# Molecular recognition between a helical minibinder and acylphosphatase

The target, acylphosphatase: MIRRRVVVSGDVQGVFFRDTCRRTAEKHGVAGWVRNLPDGAVEAVFEGEPERVQQLVDWAGEGPPMATVNTVSVHEEEPEGTRGFEIRPSPGGF

The starting minibinder, 83 residues long: SLRERFLPVMREAREAIKNYDQEQLRRLDELARAAGRLSYEEIFESLQGIFHLAALGASPEQIEELKRIHRKAKAVLREARRQ

In silico complex, binder last:
Amino acid sequence: MIRRRVVVSGDVQGVFFRDTCRRTAEKHGVAGWVRNLPDGAVEAVFEGEPERVQQLVDWAGEGPPMATVNTVSVHEEEPEGTRGFEIRPSPGGF
Amino acid sequence: SLRERFLPVMREAREAIKNYDQEQLRRLDELARAAGRLSYEEIFESLQGIFHLAALGASPEQIEELKRIHRKAKAVLREARRQ
């Protein structure tokens, strides 16, 4: 089990990135979450088997068809026992 | 009106998809007919869905054209939000 946090920059909001990310994570049996950031990036956390988590990181570098991905930053984290995959609210609420 | 500013974007989208995606063309025509009753946010969200599904069956060149049109739609939404 590994856990990775990714931040994806580019034209990545308003292109179904989060929905497609969730579906892809569910397909590969990867847990975690995804959310939009206020600066226009997408942030995700992937937790699961190393090969499956890498498939999600690779996918995030491409994104859905309408996305233009400029950068992907990847940070390792300690696994938290996350189950399922969800879309989270953007931070910076009121 | 700002809703009318979406009409040129929808016409470009119609021209871009008419020869390869009749389902999304139909949705786009329905959206254009309904646009006067929708908020600019609702129009943009519908365009997002249409572009996403059209892009799944599109060539790389068609995807780049959809992306260009999508950027125009985003610009219209940004202008609407400044008001």
């Amino acid at each position: 089990m590994i856990r990775r946090r990714v931040v994806v920059s580019g034209d990545v909001q308003g292109v179904f990135f989060r929905d497609t990310c969730r579906r892809t994570a569910e397909k590969h049996g990867v847990a975690g979450w995804v959310r939009n950031l206020p600066d226009g990036a997408v942030e995700a956390v992937f937790e699961g088997e190393p090969e499956r988590v890498q498939q999600l990181v690779d996918w995030a570098g491409e994104g859905p068809p309408m996305a233009t991905v400029n950068t992907v930053s990847v940070h390792e984290e300690e696994p938290e026992g996350t189950r399922g995959f969800e879309i989270r609210p953007s931070p910076g609420g009121f | 009106s700002l809703r009318e500013r979406f009409l040129p974007v929808m016409r470009e989208a119609r021209e871009a998809i008419k020869n390869y995606d009749q389902e999304q063309l139909r949705r786009l025509d329905e959206l254009a007919r309904a646009a006067g009753r929708l908020s600019y946010e609702e129009i943009f969200e519908s365009l997002q869905g249409i572009f996403h599904l059209a892009a799944l069956g599109a060539s790389p060149e068609q995807i780049e054209e959809l992306k260009r049109i999508h950027r125009k739609a985003k610009a219209v939404l940004r202008e609407a939000r400044r008001q």

## The site

The binder lays helices 3 and 4 across two target loops. One presents Phe16 and the backbone of Gln13 and Gly14, with Asp11 on the adjoining strand. The other presents Pro65, Met66 and Ala67, followed by Thr68 on a strand.

On the binder, Phe51, Ala55, Leu66, Lys67 and His70 surround target Met66, while Ala55 and Ile63 meet target Pro65. Binder Gln48 and His52 cover target Phe16, and Lys74 pairs with target Asp11.

All structures here are modelled, and every effect on binding is a computer's estimate rather than a measurement. Each candidate is made from, and compared with, the best design so far, called the incumbent. Residues below belong to the binder unless marked as the target's.

## Contacts with the two loops

The first candidate has valine in place of Gln48 and isoleucine in place of Phe51, and is predicted to be strongly deleterious. In the incumbent, Gln48 hydrogen-bonds to the backbone of target Gly14, and Phe51 rests on target Met66. The candidate has no reliable pose. Both new residues are β-branched, which may suit helix 3 poorly.

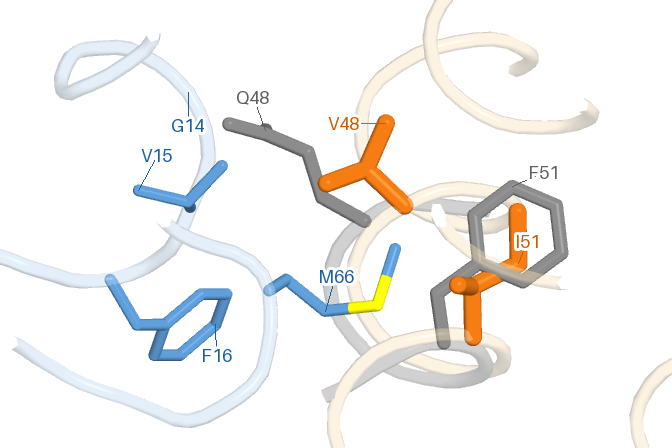
Valine in place of Gln48 and isoleucine in place of Phe51, overlaid on the incumbent's pose, with old side chains gray, new ones orange, and target Gly14, Phe16 and Met66 blue. Only one of the repeated predictions is pictured each time, with dashes for its possible hydrogen bonds; only those that persist from model to model count as bonds in the text.

On its own, isoleucine in place of Gln48 is predicted to be neutral, so the incumbent stays. Isoleucine keeps the packing against target Gly14 and Phe16 but cannot form the hydrogen bond. That bond apparently contributes little in this setting.

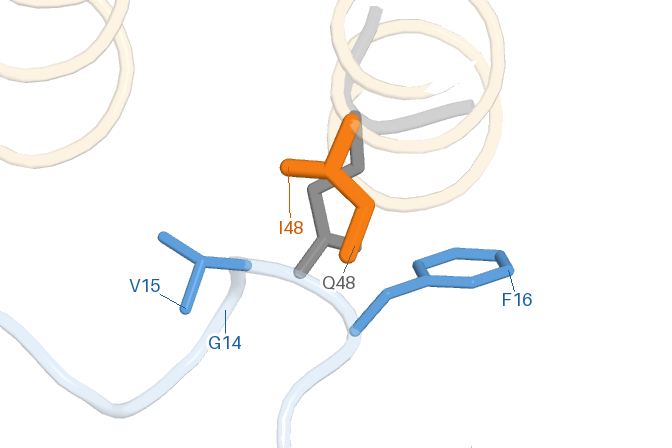
Isoleucine in place of Gln48, beside target Gly14, Val15 and Phe16.

For phenylalanine in place of Ile63, the prediction is strongly deleterious. Isoleucine lies against target Pro65, whereas the candidate cannot be placed on the target with confidence. The rigid ring may be too large for the space.

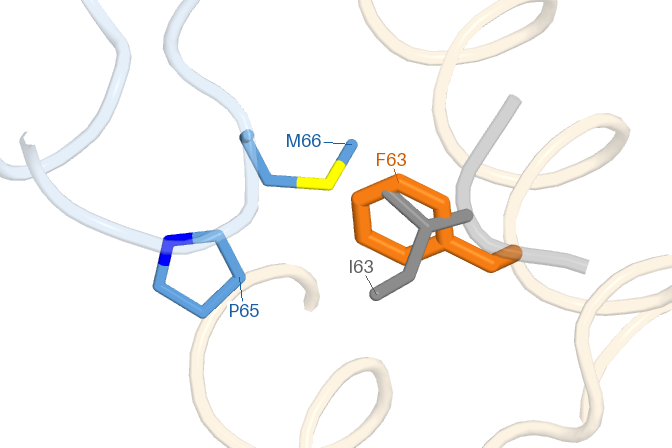
Phenylalanine in place of Ile63, near target Pro65 and Met66.

Isoleucine in place of Phe51, glutamine in place of Leu66 and methionine in place of Lys67 are together predicted to be strongly deleterious. All three original residues touch target Met66, and Lys67 also hydrogen-bonds to target Thr68 and the backbone of target Ala67. No dependable pose emerges, plausibly because so much of the pocket changes at once.

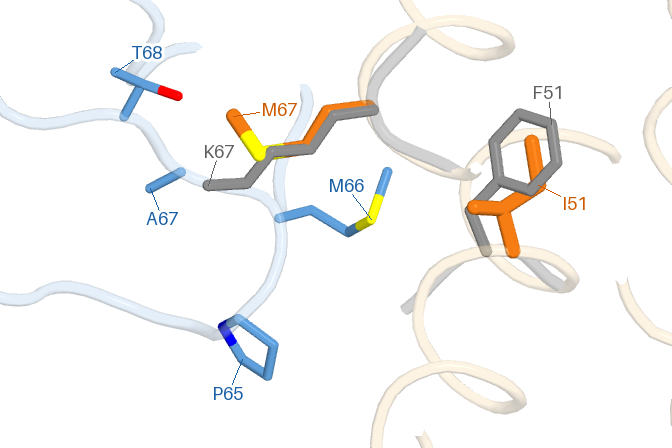
Methionine in place of Lys67 and isoleucine in place of Phe51, overlaid on the incumbent's pose by target Met66, Ala67 and Thr68.

Methionine in place of Ile63 is predicted to be deleterious. It still meets target Pro65, but Ala55 no longer does. New contacts, from Phe44 to target Gly14 and from Arg71 to target Asp11, do not compensate. The more compact isoleucine may seat the proline better.

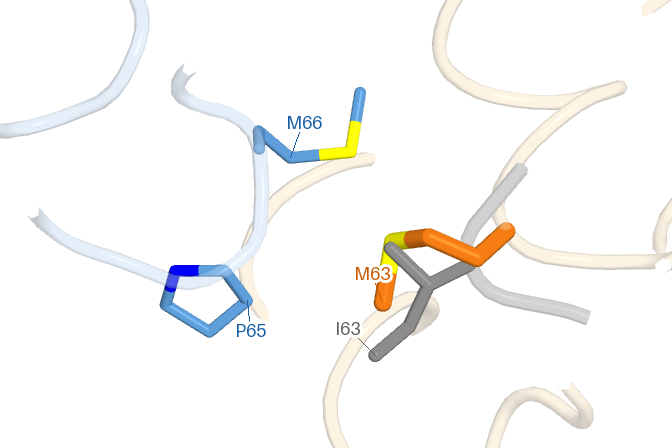
Methionine in place of Ile63, near target Pro65 and Met66.

Alanine in place of Gln48 is predicted to be beneficial, and this candidate becomes the incumbent. Alanine gives up the hydrogen bond and only grazes target Gly14 and Phe16, so the contacts do not explain the gain. Perhaps glutamine, as positioned here, costs more to immobilize and strip of water than its bond repays.

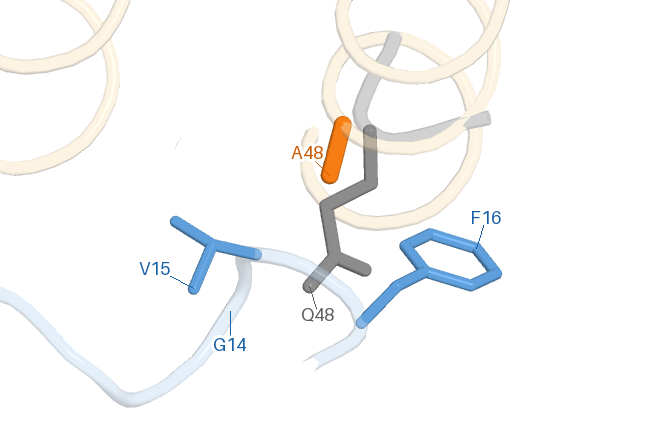
Alanine in place of Gln48, beside target Gly14, Val15 and Phe16.

## Helix 4 and the polar edge

With glutamate in place of Leu53 and asparagine in place of His70, the predicted effect is beneficial, and both edits are carried forward. Glu53 comes just within reach of target Arg23, where leucine had no lasting contact. Asn70, like histidine, bonds to the backbone of target Gly14 and touches target Met66. Packing appears between Phe44 and target Phe94, His52 and target Pro65, and Lys74 and target Gly14. This suggests a closer fit, though neither edit can be credited alone.

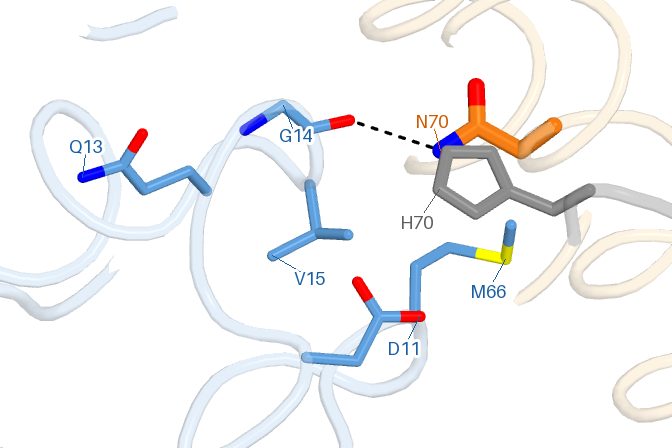
Asparagine in place of His70, with target Gln13, Gly14 and Met66.

The next candidate combines glutamine in place of Glu45, glutamine in place of His52 and arginine in place of Lys74, a set predicted to be strongly deleterious. Arginine preserves the salt bridge to target Asp11 and the backbone bond to target Gln13, but not lysine's packing on target Gly14 and Phe94. Gln52 keeps target Phe16, which Gln45 merely brushes, while positions 52 and 55 both lose target Pro65. Keeping the polar links seems insufficient when the surrounding packing loosens.

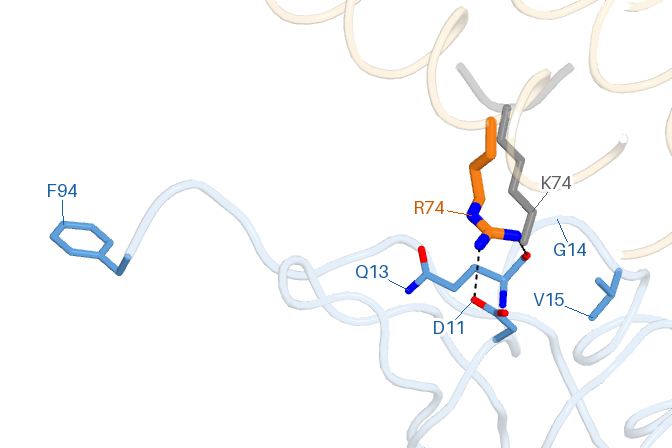
Arginine in place of Lys74, with target Asp11, Gln13, Gly14 and Phe94.

Leucine in place of Phe44, threonine in place of Lys67 and leucine in place of Asn70 are jointly predicted to be deleterious. Thr67 and Leu70 still touch target Met66, and Leu70 adds target Val15, but both positions lose their hydrogen bonds. Leu44 keeps little of the ring's packing, and Ala55 and Leu66 part from target Met66. New polar links from Glu53 and Arg71 apparently cannot make up the difference.

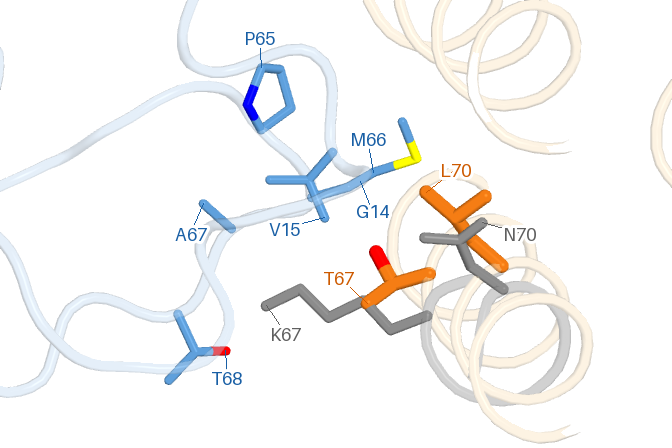
Leucine in place of Asn70 and threonine in place of Lys67, with target Gly14, Val15, Met66 and Thr68.

Putting valine in place of Leu66 and histidine in place of Asn70 is predicted to be strongly deleterious. Both positions keep their partners. Elsewhere Ala48 gains target Phe16, but His52 loses target Pro65, Lys74 loses target Gly14, and Arg71 loses a salt bridge to target Asp11. The lost packing had arrived with the candidate that introduced Asn70, hinting that the smaller residue lets its neighbours settle, although valine may share the responsibility.

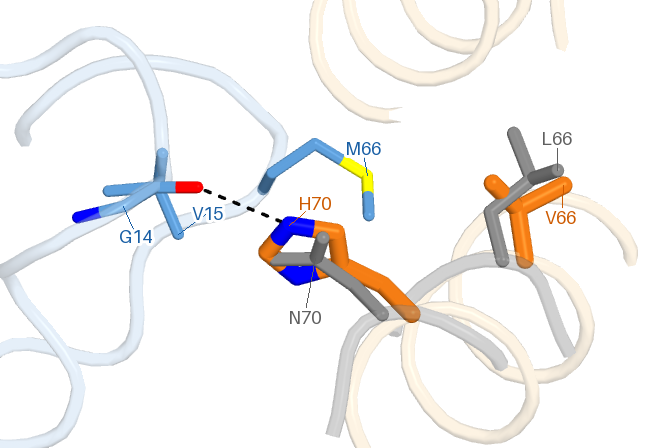
Histidine in place of Asn70 and valine in place of Leu66, with target Gly14, Val15 and Met66.

For tyrosine in place of Ile63 with arginine in place of Lys74, the prediction is strongly deleterious. In this incumbent, Ile63 only skims target Pro65 and Met66, while Lys74 holds target Asp11 and Gln13. The candidate's pose is too uncertain to interpret, echoing the earlier aromatic residue at position 63, though arginine may also contribute.

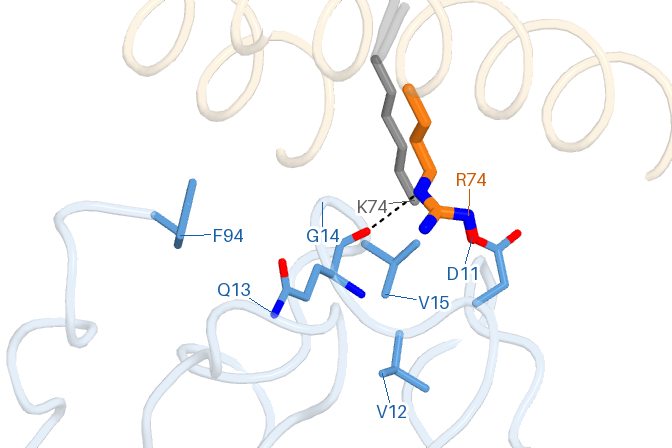
Arginine in place of Lys74, beside target Asp11 through Val15 and Phe94.

## The pocket around target Met66 and its rim

Serine in place of Phe51 and lysine in place of Leu66 are predicted to be strongly deleterious as a pair. Serine still touches target Met66, but lysine hardly does, and Phe44 and His52 lose target Phe94 and Pro65, respectively. A small hydroxyl and a charged amine probably shelter methionine poorly compared with two sizeable hydrocarbon side chains.

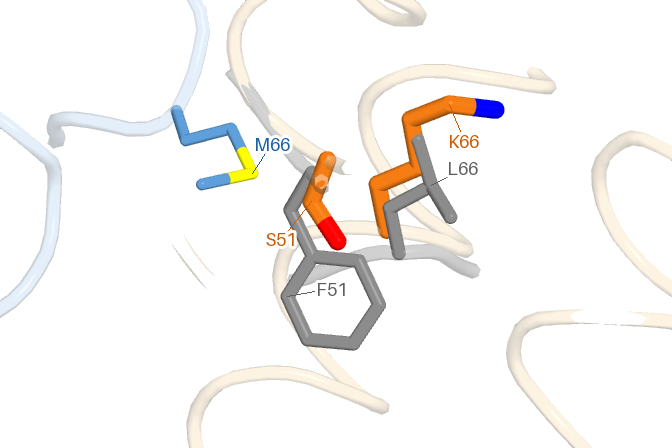
Serine in place of Phe51 and lysine in place of Leu66, around target Met66.

A candidate with asparagine in place of Ala55 and isoleucine in place of Lys74 is predicted to be strongly deleterious. Isoleucine keeps contact with target Gly14 but offers no charge for target Asp11 and no donor for the backbone of target Gln13. Asn55 retains target Met66, yet both it and His52 lose target Pro65, and Lys67 loses its bond to target Thr68. Either edit could account for the result.

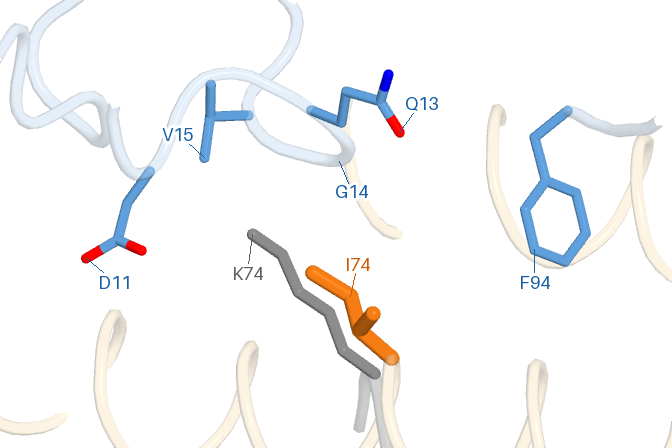
Isoleucine in place of Lys74, with target Asp11, Gln13 and Gly14.

Tryptophan in place of both His52 and Leu66 gives a strongly deleterious prediction. Histidine fits against target Phe16 and Pro65, and leucine against target Met66. The candidate finds no convincing pose, so crowding by the two indole rings is only a plausible explanation.

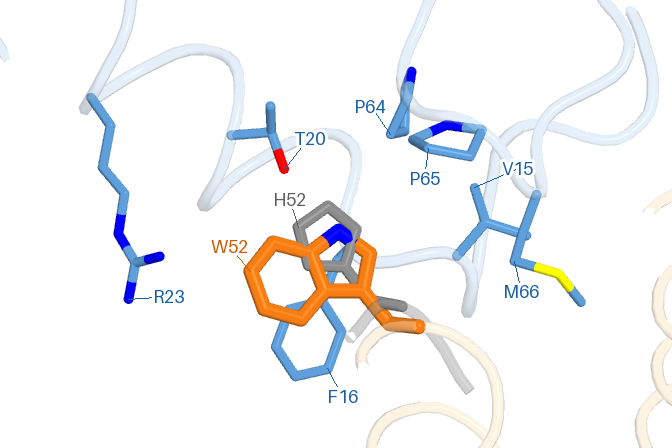
Tryptophan in place of His52, with target Phe16, Thr20, Pro65 and Met66.

Taken together, leucine in place of Arg3, threonine in place of Ser59 and glutamine in place of Asn70 are predicted to be deleterious. Positions 3 and 59 make no persistent contact before or after. Gln70 keeps asparagine's partners, but the packing that Phe44, His52 and Lys74 gained alongside Asn70 disappears. Its extra methylene may hold the helix farther out, though the distant edits could act through the fold.

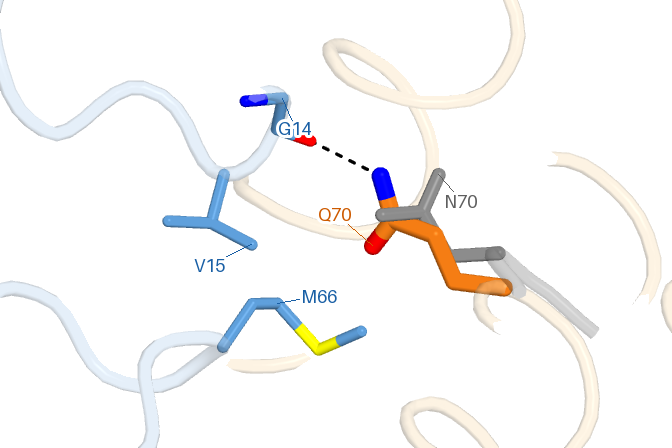
Glutamine in place of Asn70, with target Gly14, Val15 and Met66.

With tyrosine in place of both Phe51 and Leu56, the predicted effect is deleterious. Tyr51 stays on target Met66, and Tyr56 leans on target Pro65, which leucine scarcely reached. However, His52 loses that proline and Phe44 loses target Phe94. The added bulk may simply displace existing contacts.

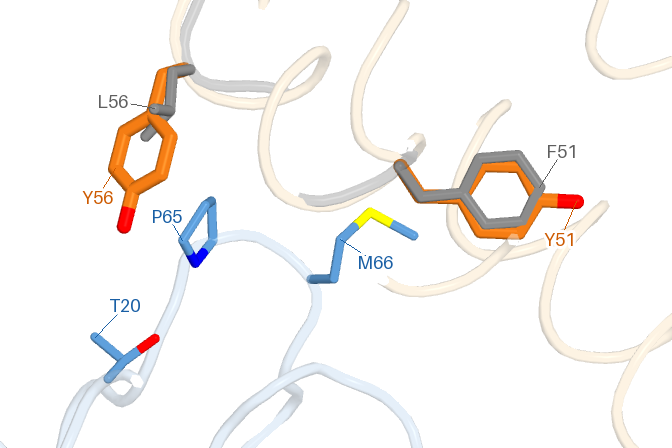
Tyrosine in place of Phe51 and Leu56, near target Thr20, Pro65 and Met66.

Leucine in place of Phe44 with tryptophan in place of Ala55 is predicted to be strongly deleterious. Leu44 keeps target Gly14 but not Phe94, and Trp55 keeps target Pro65 but not Met66. Although Glu53 gains a salt bridge to target Arg23, Leu66, Lys67 and Arg71 each lose an interaction. A large ring at position 55 may wedge helix 4 away from the target.

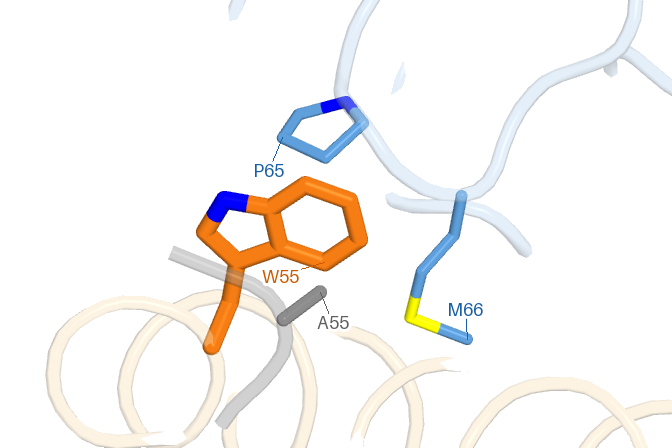
Tryptophan in place of Ala55, near target Pro65 and Met66.

## Helix 3 over target Phe16

For asparagine in place of His52 and glutamine in place of Leu56, the prediction is deleterious. Asn52 touches target Phe16 but no longer target Pro65, with which position 56 remains in only glancing contact. Histidine's ring seems to span the two loops better than either amide tried at position 52.

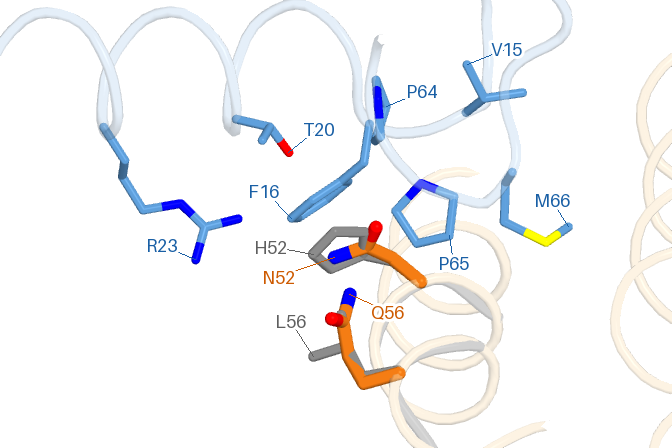
Asparagine in place of His52 and glutamine in place of Leu56, with target Phe16, Pro65 and Met66.

Leucine in place of Phe44, glutamine in place of Ala48 and lysine in place of Gly49 are together predicted to be beneficial, and all three enter the incumbent. Where alanine made only faint contact, Gln48 packs against target Gly14 and Phe16. It now bonds to the backbone of target Val15 and Phe16, rather than target Gly14 as at the start. Lys49 lies against target Phe16, which glycine hardly reached, and Ile63 regains target Pro65. Leu44 has no steady contact, and Arg81 loses target Phe94. Different bonding geometry may explain why glutamine fits here when alanine was favored earlier, but the three contributions cannot be separated.

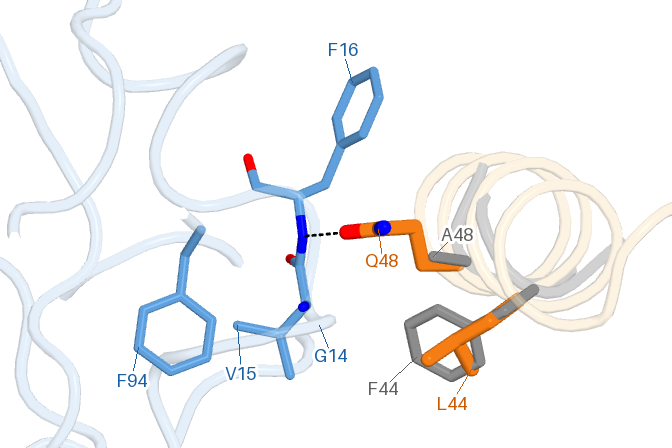
Glutamine in place of Ala48 and leucine in place of Phe44, with target Gly14, Val15, Phe16 and Phe94.

## The interface as a whole

This last candidate is the best overall, and its predicted binding is far better than that of the starting design. It differs from the start by Leu44, Lys49, Glu53 and Asn70.

Its sequence: SLRERFLPVMREAREAIKNYDQEQLRRLDELARAAGRLSYEEILESLQKIFHEAALGASPEQIEELKRINRKAKAVLREARRQ

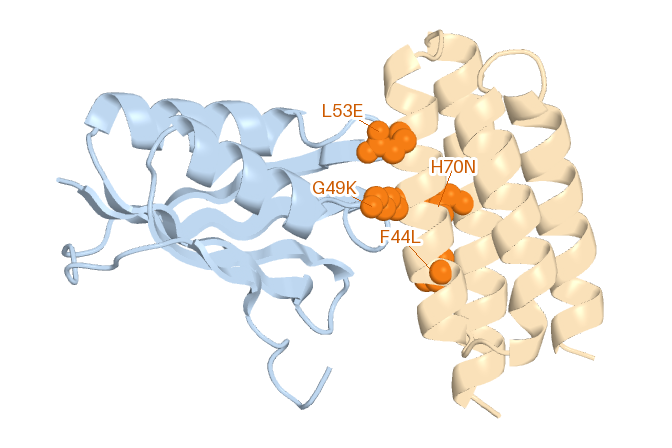
The final complex, with the target pale blue, the binder pale orange and side chains that differ from the start as orange spheres.

The predictions favor a close-fitting hydrophobic pocket for target Pro65 and Met66, built from aromatic Phe51, small Ala55 and aliphatic Ile63 and Leu66. His52 bridges target Pro65 and Phe16, while Gln48 and Lys49, in combination with Leu44, cover that phenylalanine and engage its loop.

Around this pocket, they favor polar side chains of suitable length: Lys67 for target Ala67 and Thr68, compact Asn70 for the backbone of target Gly14, Lys74 for target Asp11 and the Gln13 backbone, and Arg71 for the same aspartate.

They disfavor aromatic residues or methionine at position 63. On the less certain evidence of combined edits, they also argue against tryptophan at 52, 55 or 66, polar or smaller residues at 51 and 66, larger residues at 70, and replacing Lys67 or Lys74.